# Substitutions in a minibinder against a Thermoprotei protein phosphatase

The starting design is a 77-residue minibinder that lays three helices against a protein phosphatase from Thermoprotei, whose sequence here may be a single domain. Every structure and binding outcome below is computed rather than measured.

Target: MQSFRWVIKNRLATAPIPRSIQNIRVWKDKGVKAVVILVEDHELAILGGKNRYFKLLENEGLEFFHSPIRDFYIPTIEQCMSIMNWIDKKIIENKPVLIHCYGGLGRTGIIAACYLIYRYGFDPMSAIEKIRSIRPRSIESPTQINFVYMFYEEISRAG

Starting design: SRARVEAYAERVRRAVKAPADREELLQQMVQSMRFFLRHGGGDPRTRRLNLDGLRASQLLFGEDNPRLQEIQRALDA

Here is the predicted structure of the unmutated complex.
């Protein structure tokens, strides 16, 4: 039941790990052109492994950025910024981006919330609430919530 | 809530078992809480987030962990 959801219509979406090529084709039918992959290599076993999954995406004409975050962990600020910059570039190129981890809730939720902060000026709680309104149970762990606040503080200081 | 923190800790306990992996997770949790102690400035929401994080860390790594005791003392001040 954890399916495709737009965070920003026709620009940014979230989903759980695809279970098959049919899920990837649904993304394409929705207009997705680029994918951020947040799972580690071992989590891609259900898709036949990392190389098979990347080839499936290539064959479907999807660009991708693999930036793994260990399950139950947070990214570094630098890693999060690299993801933000990649998403921005794709959206400027008119390539809607889909973010996925395994369940579509924690790691995906963090990155989606950070993008709302980064590009749309959300404060941390508003970003988290927006993501949770779209996909209930997103960003449940205290450490993940703390990271979204930490990201906000870091980019506020730099800006 | 308390139940959400305990559920999270149980999922982590089941998933993160290797000592090196557990130490890396502890480092991330500690660094996150230290960041808020420096930058959160007494905001009640930030304090609550740190208390939740501390409780999760204690459930995973023990209340006797020296880094967690330091954070506990800082939050108690």
């Amino acid at each position: 039941m954890q399916s495709f959801r737009w965070v920003i219509k026709n620009r940014l979406a979230t989903a759980p790990i695809p279970r098959s090529i049919q899920n990837i084709r649904v993304w394409k039918d929705k207009g997705v052109k680029a994918v951020v992959i947040l799972v580690e290599d071992h989590e891609l076993a259900i898709l036949g492994g990392k190389n098979r999954y990347f080839k499936l995406l290539e064959n479907e004409g999807l660009e991708f950025f693999h930036s793994p975050i260990r399950d139950f962990y947070i990214p570094t600020i630098e890693q999060c910024m690299s993801i933000m910059n990649w998403i921005d570039k794709k959206i400027i190129e008119n390539k809607p981006v889909l973010i996925h981890c395994y369940g579509g809730l924690g790691r995906t939720g963090i990155i989606a919330a950070c993008y709302l902060i980064y590009r749309y000026g959300f404060d941390p709680m508003s970003a988290i609430e927006k993501i949770r309104s779209i996909r209930p149970r997103s960003i449940e762990s205290p450490t993940q919530i703390n990271f979204v606040y930490m990201f906000y503080e870091e980019i506020s200081r730099a800006g | 809530s308390r139940a959400r923190v305990e559920a999270y800790a149980e999922r982590v306990r089941r998933a993160v078992k290797a000592p090196a992996d557990r130490e890396e997770l502890l480092q991330q949790m500690v660094q996150s809480m230290r960041f808020f102690l420096r930058h959160g400035g007494g905001d009640p929401r930030t304090r609550r987030l740190n208390l939740d994080g501390l409780r999760a860390s204690q459930l995973l790594f023990g209340e006797d962990n020296p880094r967690l005791q330091e954070i506990q003392r800082a939050l108690d001040a």

On binder helix 1, R11, V12 and A15 gather around the target's loop residue F72, while R4 and Y8 meet target residues E140 to P142. Helix 2 begins beside target R70, Y73 and I74, then brings its own F35 and F36 to the target helix bearing N146, Y149, M150 and E153. Helix 3 rests against target P142, I145 and Y149. All substitutions are in the binder.

Mutant 1. Is the A15Y variant predicted to retain, exceed or fall short of the binding of the starting design? Result: It retains it. Alanine on helix 1 already touches target F72, and tyrosine reaches no additional partner. The larger ring seems to add little, and A15 stays.

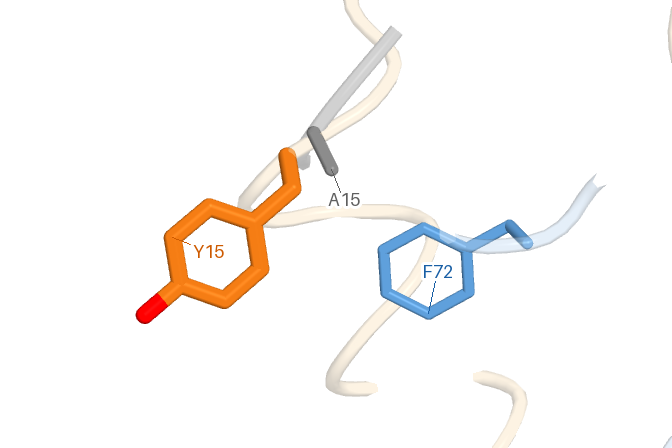
A15Y beside target F72, with the old side chain in gray, the new one in orange and the target in blue. Here and below, any dashes link polar atoms that lie close in one sampled model; a bond that most other predictions lack is treated as absent in the text.

Mutant 2. After Q28A, how well is this binder expected to bind? Result: Probably less well than before. Q28, on helix 2, lies against target Y73 and I74 and hydrogen-bonds to the I74 backbone. Alanine has neither the reach nor the amide to do this. The mutant cannot be placed reliably on the target, so that explanation rests on the old contacts alone.

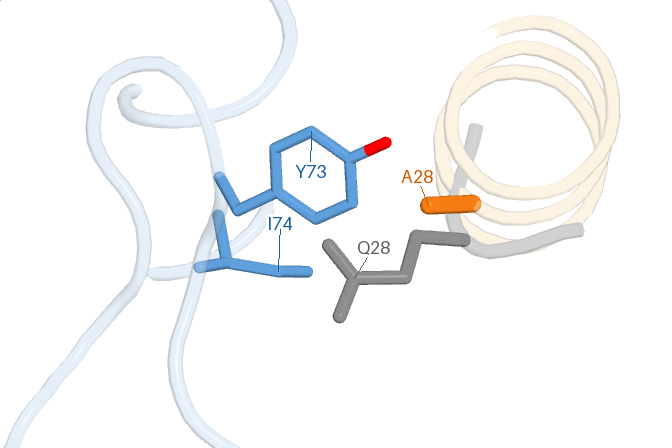
Q28A with target Y73 and I74.

Mutant 3. Is this binder improved by F35H? Result: It appears not; predicted binding hardly changes. On helix 2, phenylalanine contacts target M150, E153 and E154. Histidine stays against M150 and hydrogen-bonds to E153, while binder S32 gains a hydrogen bond to target N146. The new polar contacts may offset the lost packing, and F35 stays.

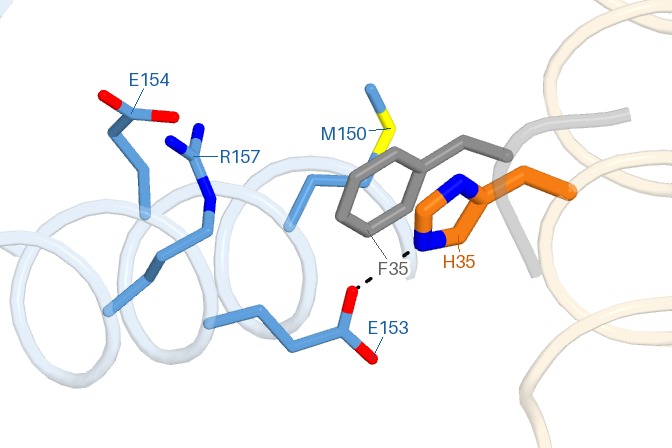
F35H among target M150, E153, E154 and R157.

Mutant 4. Would D21A be a gain or a loss for predicted binding? Result: Neither one. D21, early in helix 2, forms a salt bridge with target R70 and a backbone hydrogen bond to target Y73. Alanine gives up the salt bridge but keeps the backbone bond, which suggests that this charge pair is dispensable.

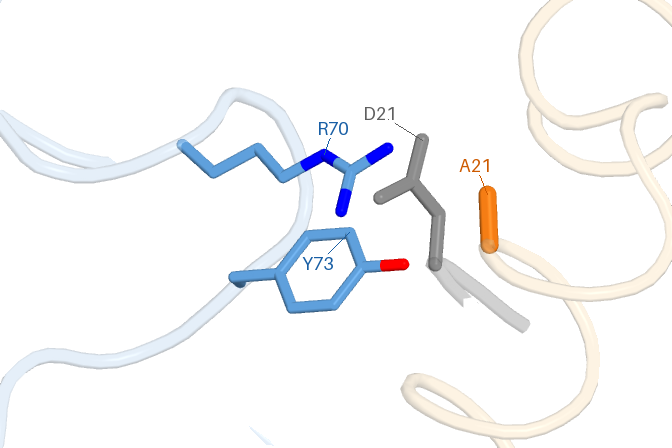
D21A near target R70 and Y73.

Mutant 5. How does D52E affect the computed thermodynamic favourability of binding? Result: It is essentially unaffected. Aspartate on helix 3 touches target P142, whereas the longer glutamate finds no lasting partner. Elsewhere, binder M29 comes to rest on target T143. Either the old contact matters little or the new one makes up for it.

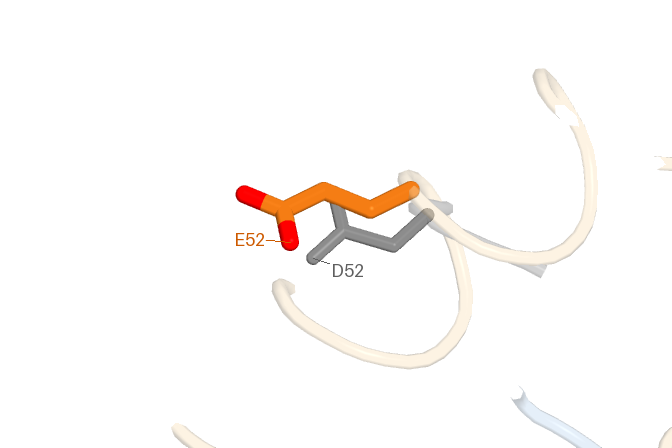
D52E with the old binder laid onto the new pose and no target residue close enough to draw.

Mutant 6. Does the E24Q variant retain, exceed or fall short of the modelled binding of the best design so far, still the starting design? Result: It retains it. Glutamine preserves this helix 2 position's contact with target Y73 but loses the salt bridge to target R70. As with D21A, a single bridge to R70 seems expendable, perhaps because water competes well for surface charges.

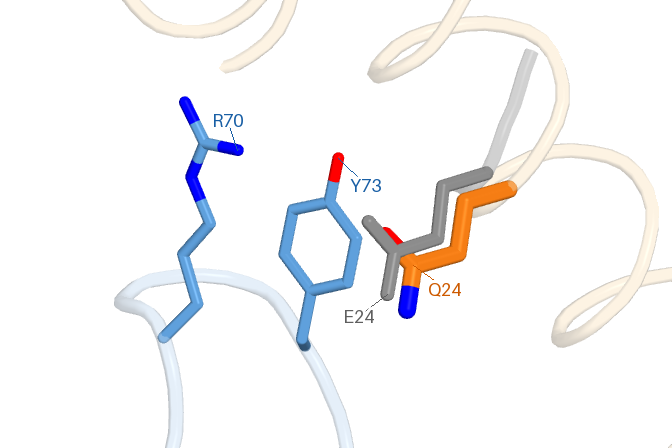
E24Q next to target R70 and Y73.

Mutant 7. After G40Y, how well is this binder predicted to bind? Result: Probably better than before. Glycine, in the loop after helix 2, has no persistent contact with the target. Tyrosine reaches target Y149 and E153 and hydrogen-bonds to the latter, and binder S32 gains a hydrogen bond to target N146. That S32 bond also appears with F35H, without benefit, so the newly covered surface is the likelier cause. G40Y is carried forward.

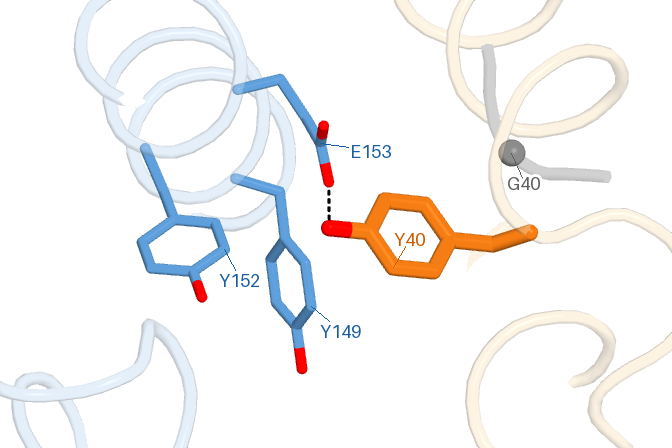
G40Y with target Y149, Y152 and E153.

Mutant 8. Is the binder that now carries Y40 improved by Y40A? Result: It appears not; predicted binding worsens. The packing against target Y149 and E153 disappears, along with the hydrogen bond to E153. A methyl group seems too short to span the gap from the loop, so simply replacing glycine is not enough. Y40 stays.

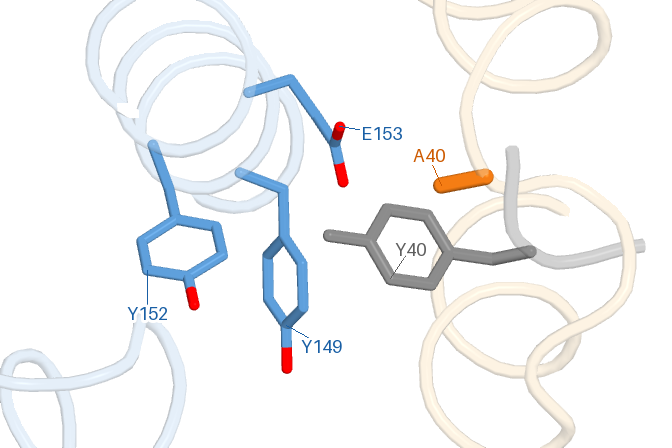
Y40A with target Y149, Y152 and E153.

Mutant 9. Would V16A be a gain or a loss for modelled binding? Result: A loss. V16, in the loop after helix 1, only grazes target Y73, and alanine holds no stable contact. Binder Y8 also gains contact with target F72 while losing its hydrogen bond to target S141. Valine may help to position helix 1, since its own faint contact hardly explains the result.

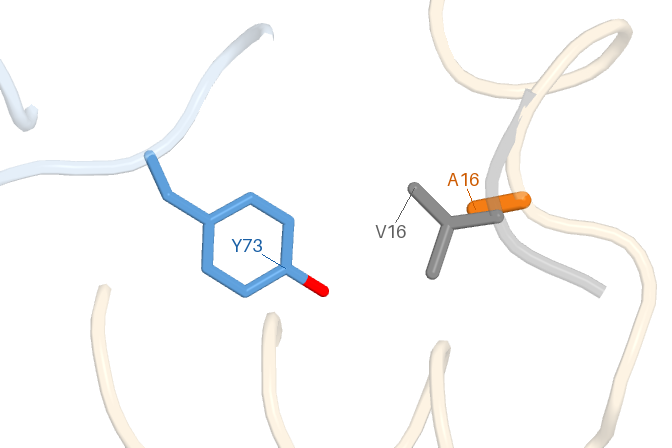
V16A near target Y73.

Mutant 10. How does L25V affect the predicted thermodynamic favourability of binding? Result: It goes down. Both side chains touch target Y73 from helix 2, but in the mutant binder Q28 no longer packs against target I74. Valine is shorter, branches close to the backbone and suits a helix less well, so it may disturb the fit along this target loop.

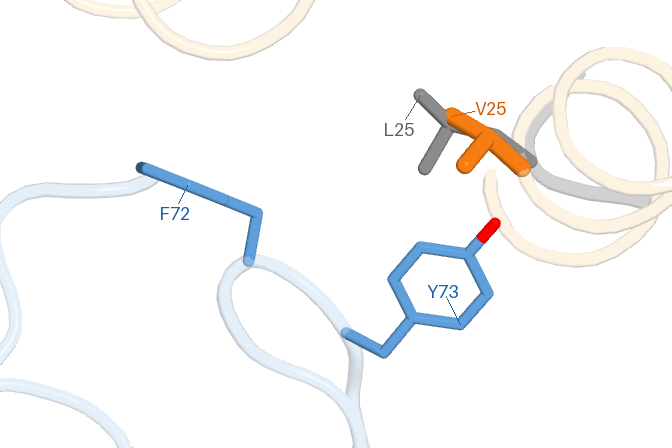
L25V beside target F72 and Y73.

Mutant 11. Is the S32Y variant expected to retain, exceed or fall short of the binding of the best design so far? Result: It falls short. Serine on helix 2 sits against target N146 and hydrogen-bonds to it. Tyrosine instead contacts target I74 and M150, and binder Q28 loses its hydrogen bond to the I74 backbone. The ring probably crowds a spot suited to a small polar residue, and its packing does not seem to repay the lost bonds.

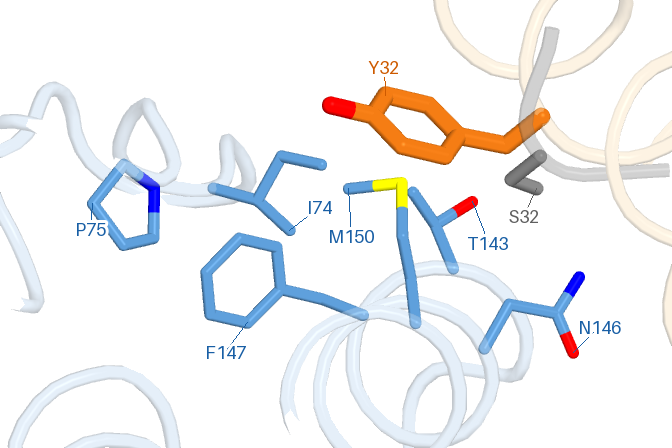
S32Y among target I74, T143, N146, M150 and their neighbours.

Mutant 12. After L49T, how well is this binder expected to bind? Result: Probably better than before. Leucine on helix 3 touches target I145 and Y149, whereas threonine touches target P142 and I145. Binder R4 gains a salt bridge with target E140, and binder Y8 leaves P142. The smaller side chain may let the helices settle more favourably, though no one contact clearly accounts for the gain. L49T is carried forward with G40Y.

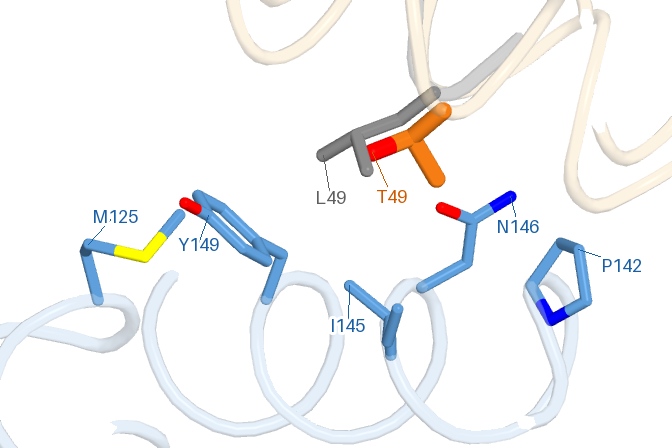
L49T with target M125, P142, I145, N146 and Y149.

Mutant 13. Is this binder improved by Y40L? Result: It appears not; computed binding stays about level. Leucine still reaches target Y149 from the loop but gives up both the packing and the hydrogen bond with target E153. Set beside glycine and alanine, this suggests that the position mainly needs enough nonpolar bulk to reach Y149. Y40 stays.

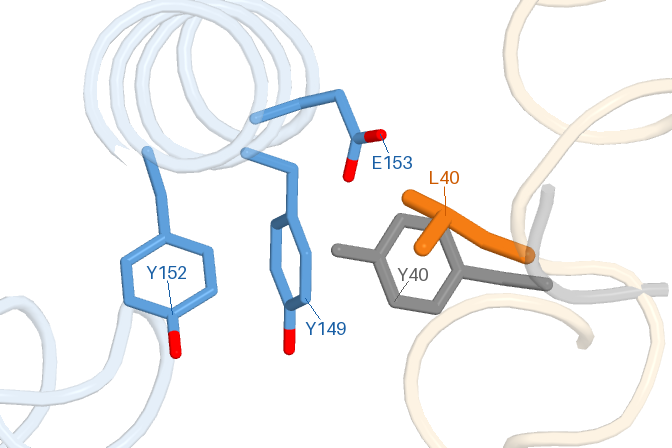
Y40L beside target Y149, Y152 and E153.

Mutant 14. Would T46L be a gain or a loss for predicted binding? Result: A gain, and a large one. Both residues contact target Y149 from helix 3, but leucine offers the ring more nonpolar surface and is a better helix former, either of which may help. The wider interface also adjusts: binder V16, D21 and S32 gain packing against target Y73, R70 and T143 respectively, while binder F36 loses contact with target N146 and Y149. T46L is carried forward with G40Y and L49T.

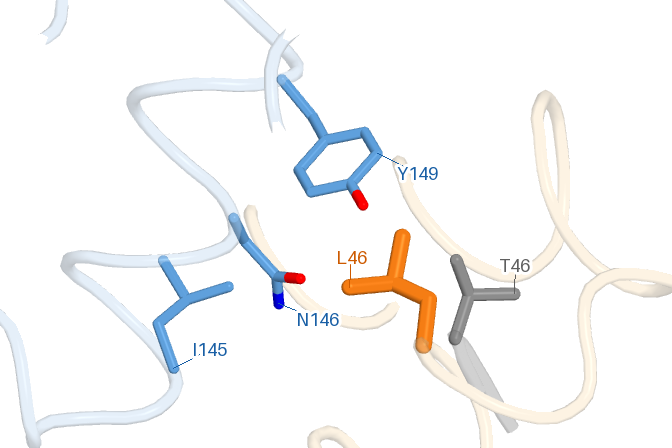
T46L with target I145, N146 and Y149.

Mutant 15. With L46 and T49 in place, how does Y40A affect the modelled thermodynamic favourability of binding? Result: It goes down sharply. Alanine again forfeits this loop position's packing against target Y149 and E153 and its hydrogen bond to E153. The changes in helix 3 apparently cannot stand in for a large side chain here, and Y40 stays.

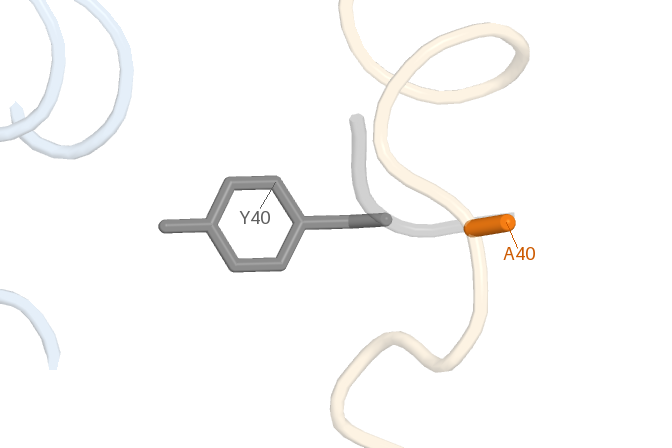
Y40A with the old binder laid onto the new pose and no target residue near enough to show.

Mutant 16. Is the R45F variant predicted to retain, exceed or fall short of the binding of the best design so far? Result: It retains it. Arginine on helix 3 leans on target M125. Phenylalanine keeps that contact and adds target I145, while binder D21 loses its packing against target R70. The ring seems to serve about as well as arginine's aliphatic stem, and R45 stays.

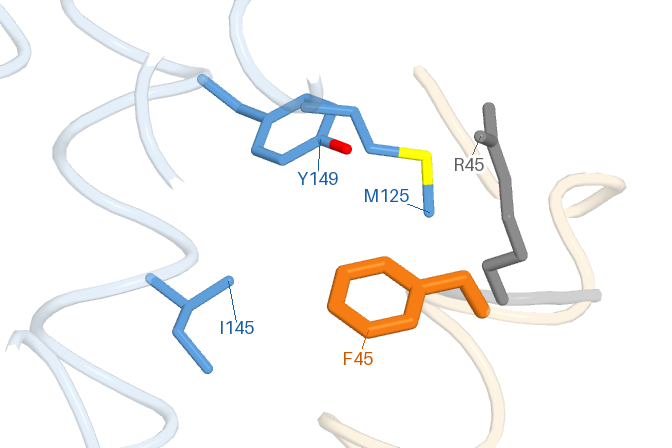
R45F near target M125, I145 and Y149.

Mutant 17. After E24V, how well is this binder predicted to bind? Result: Probably about as well as before. In the best design so far, E24 on helix 2 touches target Y73 without bridging to target R70, and valine does likewise. Binder V16 and D21 lose their packing against Y73 and R70 respectively, at no evident cost. As with glutamine, the charge appears unnecessary, but nothing is gained and E24 stays.

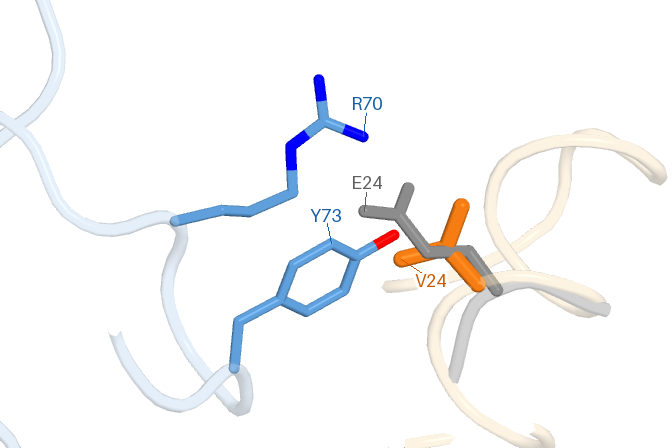
E24V beside target R70 and Y73.

The best design overall is mutant 14, which carries G40Y, T46L and L49T. Its interface is modelled with confidence, and it is predicted to bind far better than the starting design.

Final design: SRARVEAYAERVRRAVKAPADREELLQQMVQSMRFFLRHYGGDPRLRRTNLDGLRASQLLFGEDNPRLQEIQRALDA

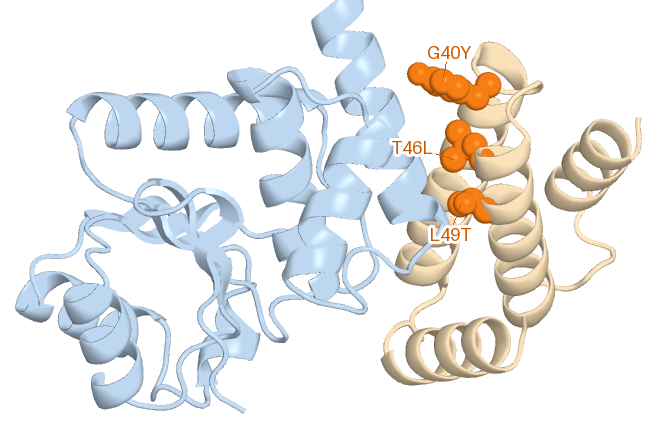
The whole final complex, with the target in pale blue, the binder in pale orange and the side chains from G40Y, T46L and L49T as orange spheres.

Against this target, the predictions favour nonpolar cover for the target's Y149, supplied by a large side chain at binder position 40 (tyrosine or leucine) and by leucine at 46. Nearby, they prefer threonine to leucine at binder position 49, against target P142 and I145. At the target loop holding F72, Y73 and I74, they favour keeping binder V16 and L25 for packing and Q28 for its hydrogen bond to the target backbone. Between these patches, the small polar S32 of the binder suits target N146.

The predictions disfavour glycine or alanine at binder position 40, alanine at 16 or 28, valine at 25 and a bulky tyrosine at 32. They are largely indifferent to the substitutions tried at 15, 21, 24, 35, 45 and 52. Either salt bridge to target R70 can go without a clear predicted cost, although no mutant replaces both acidic residues at once.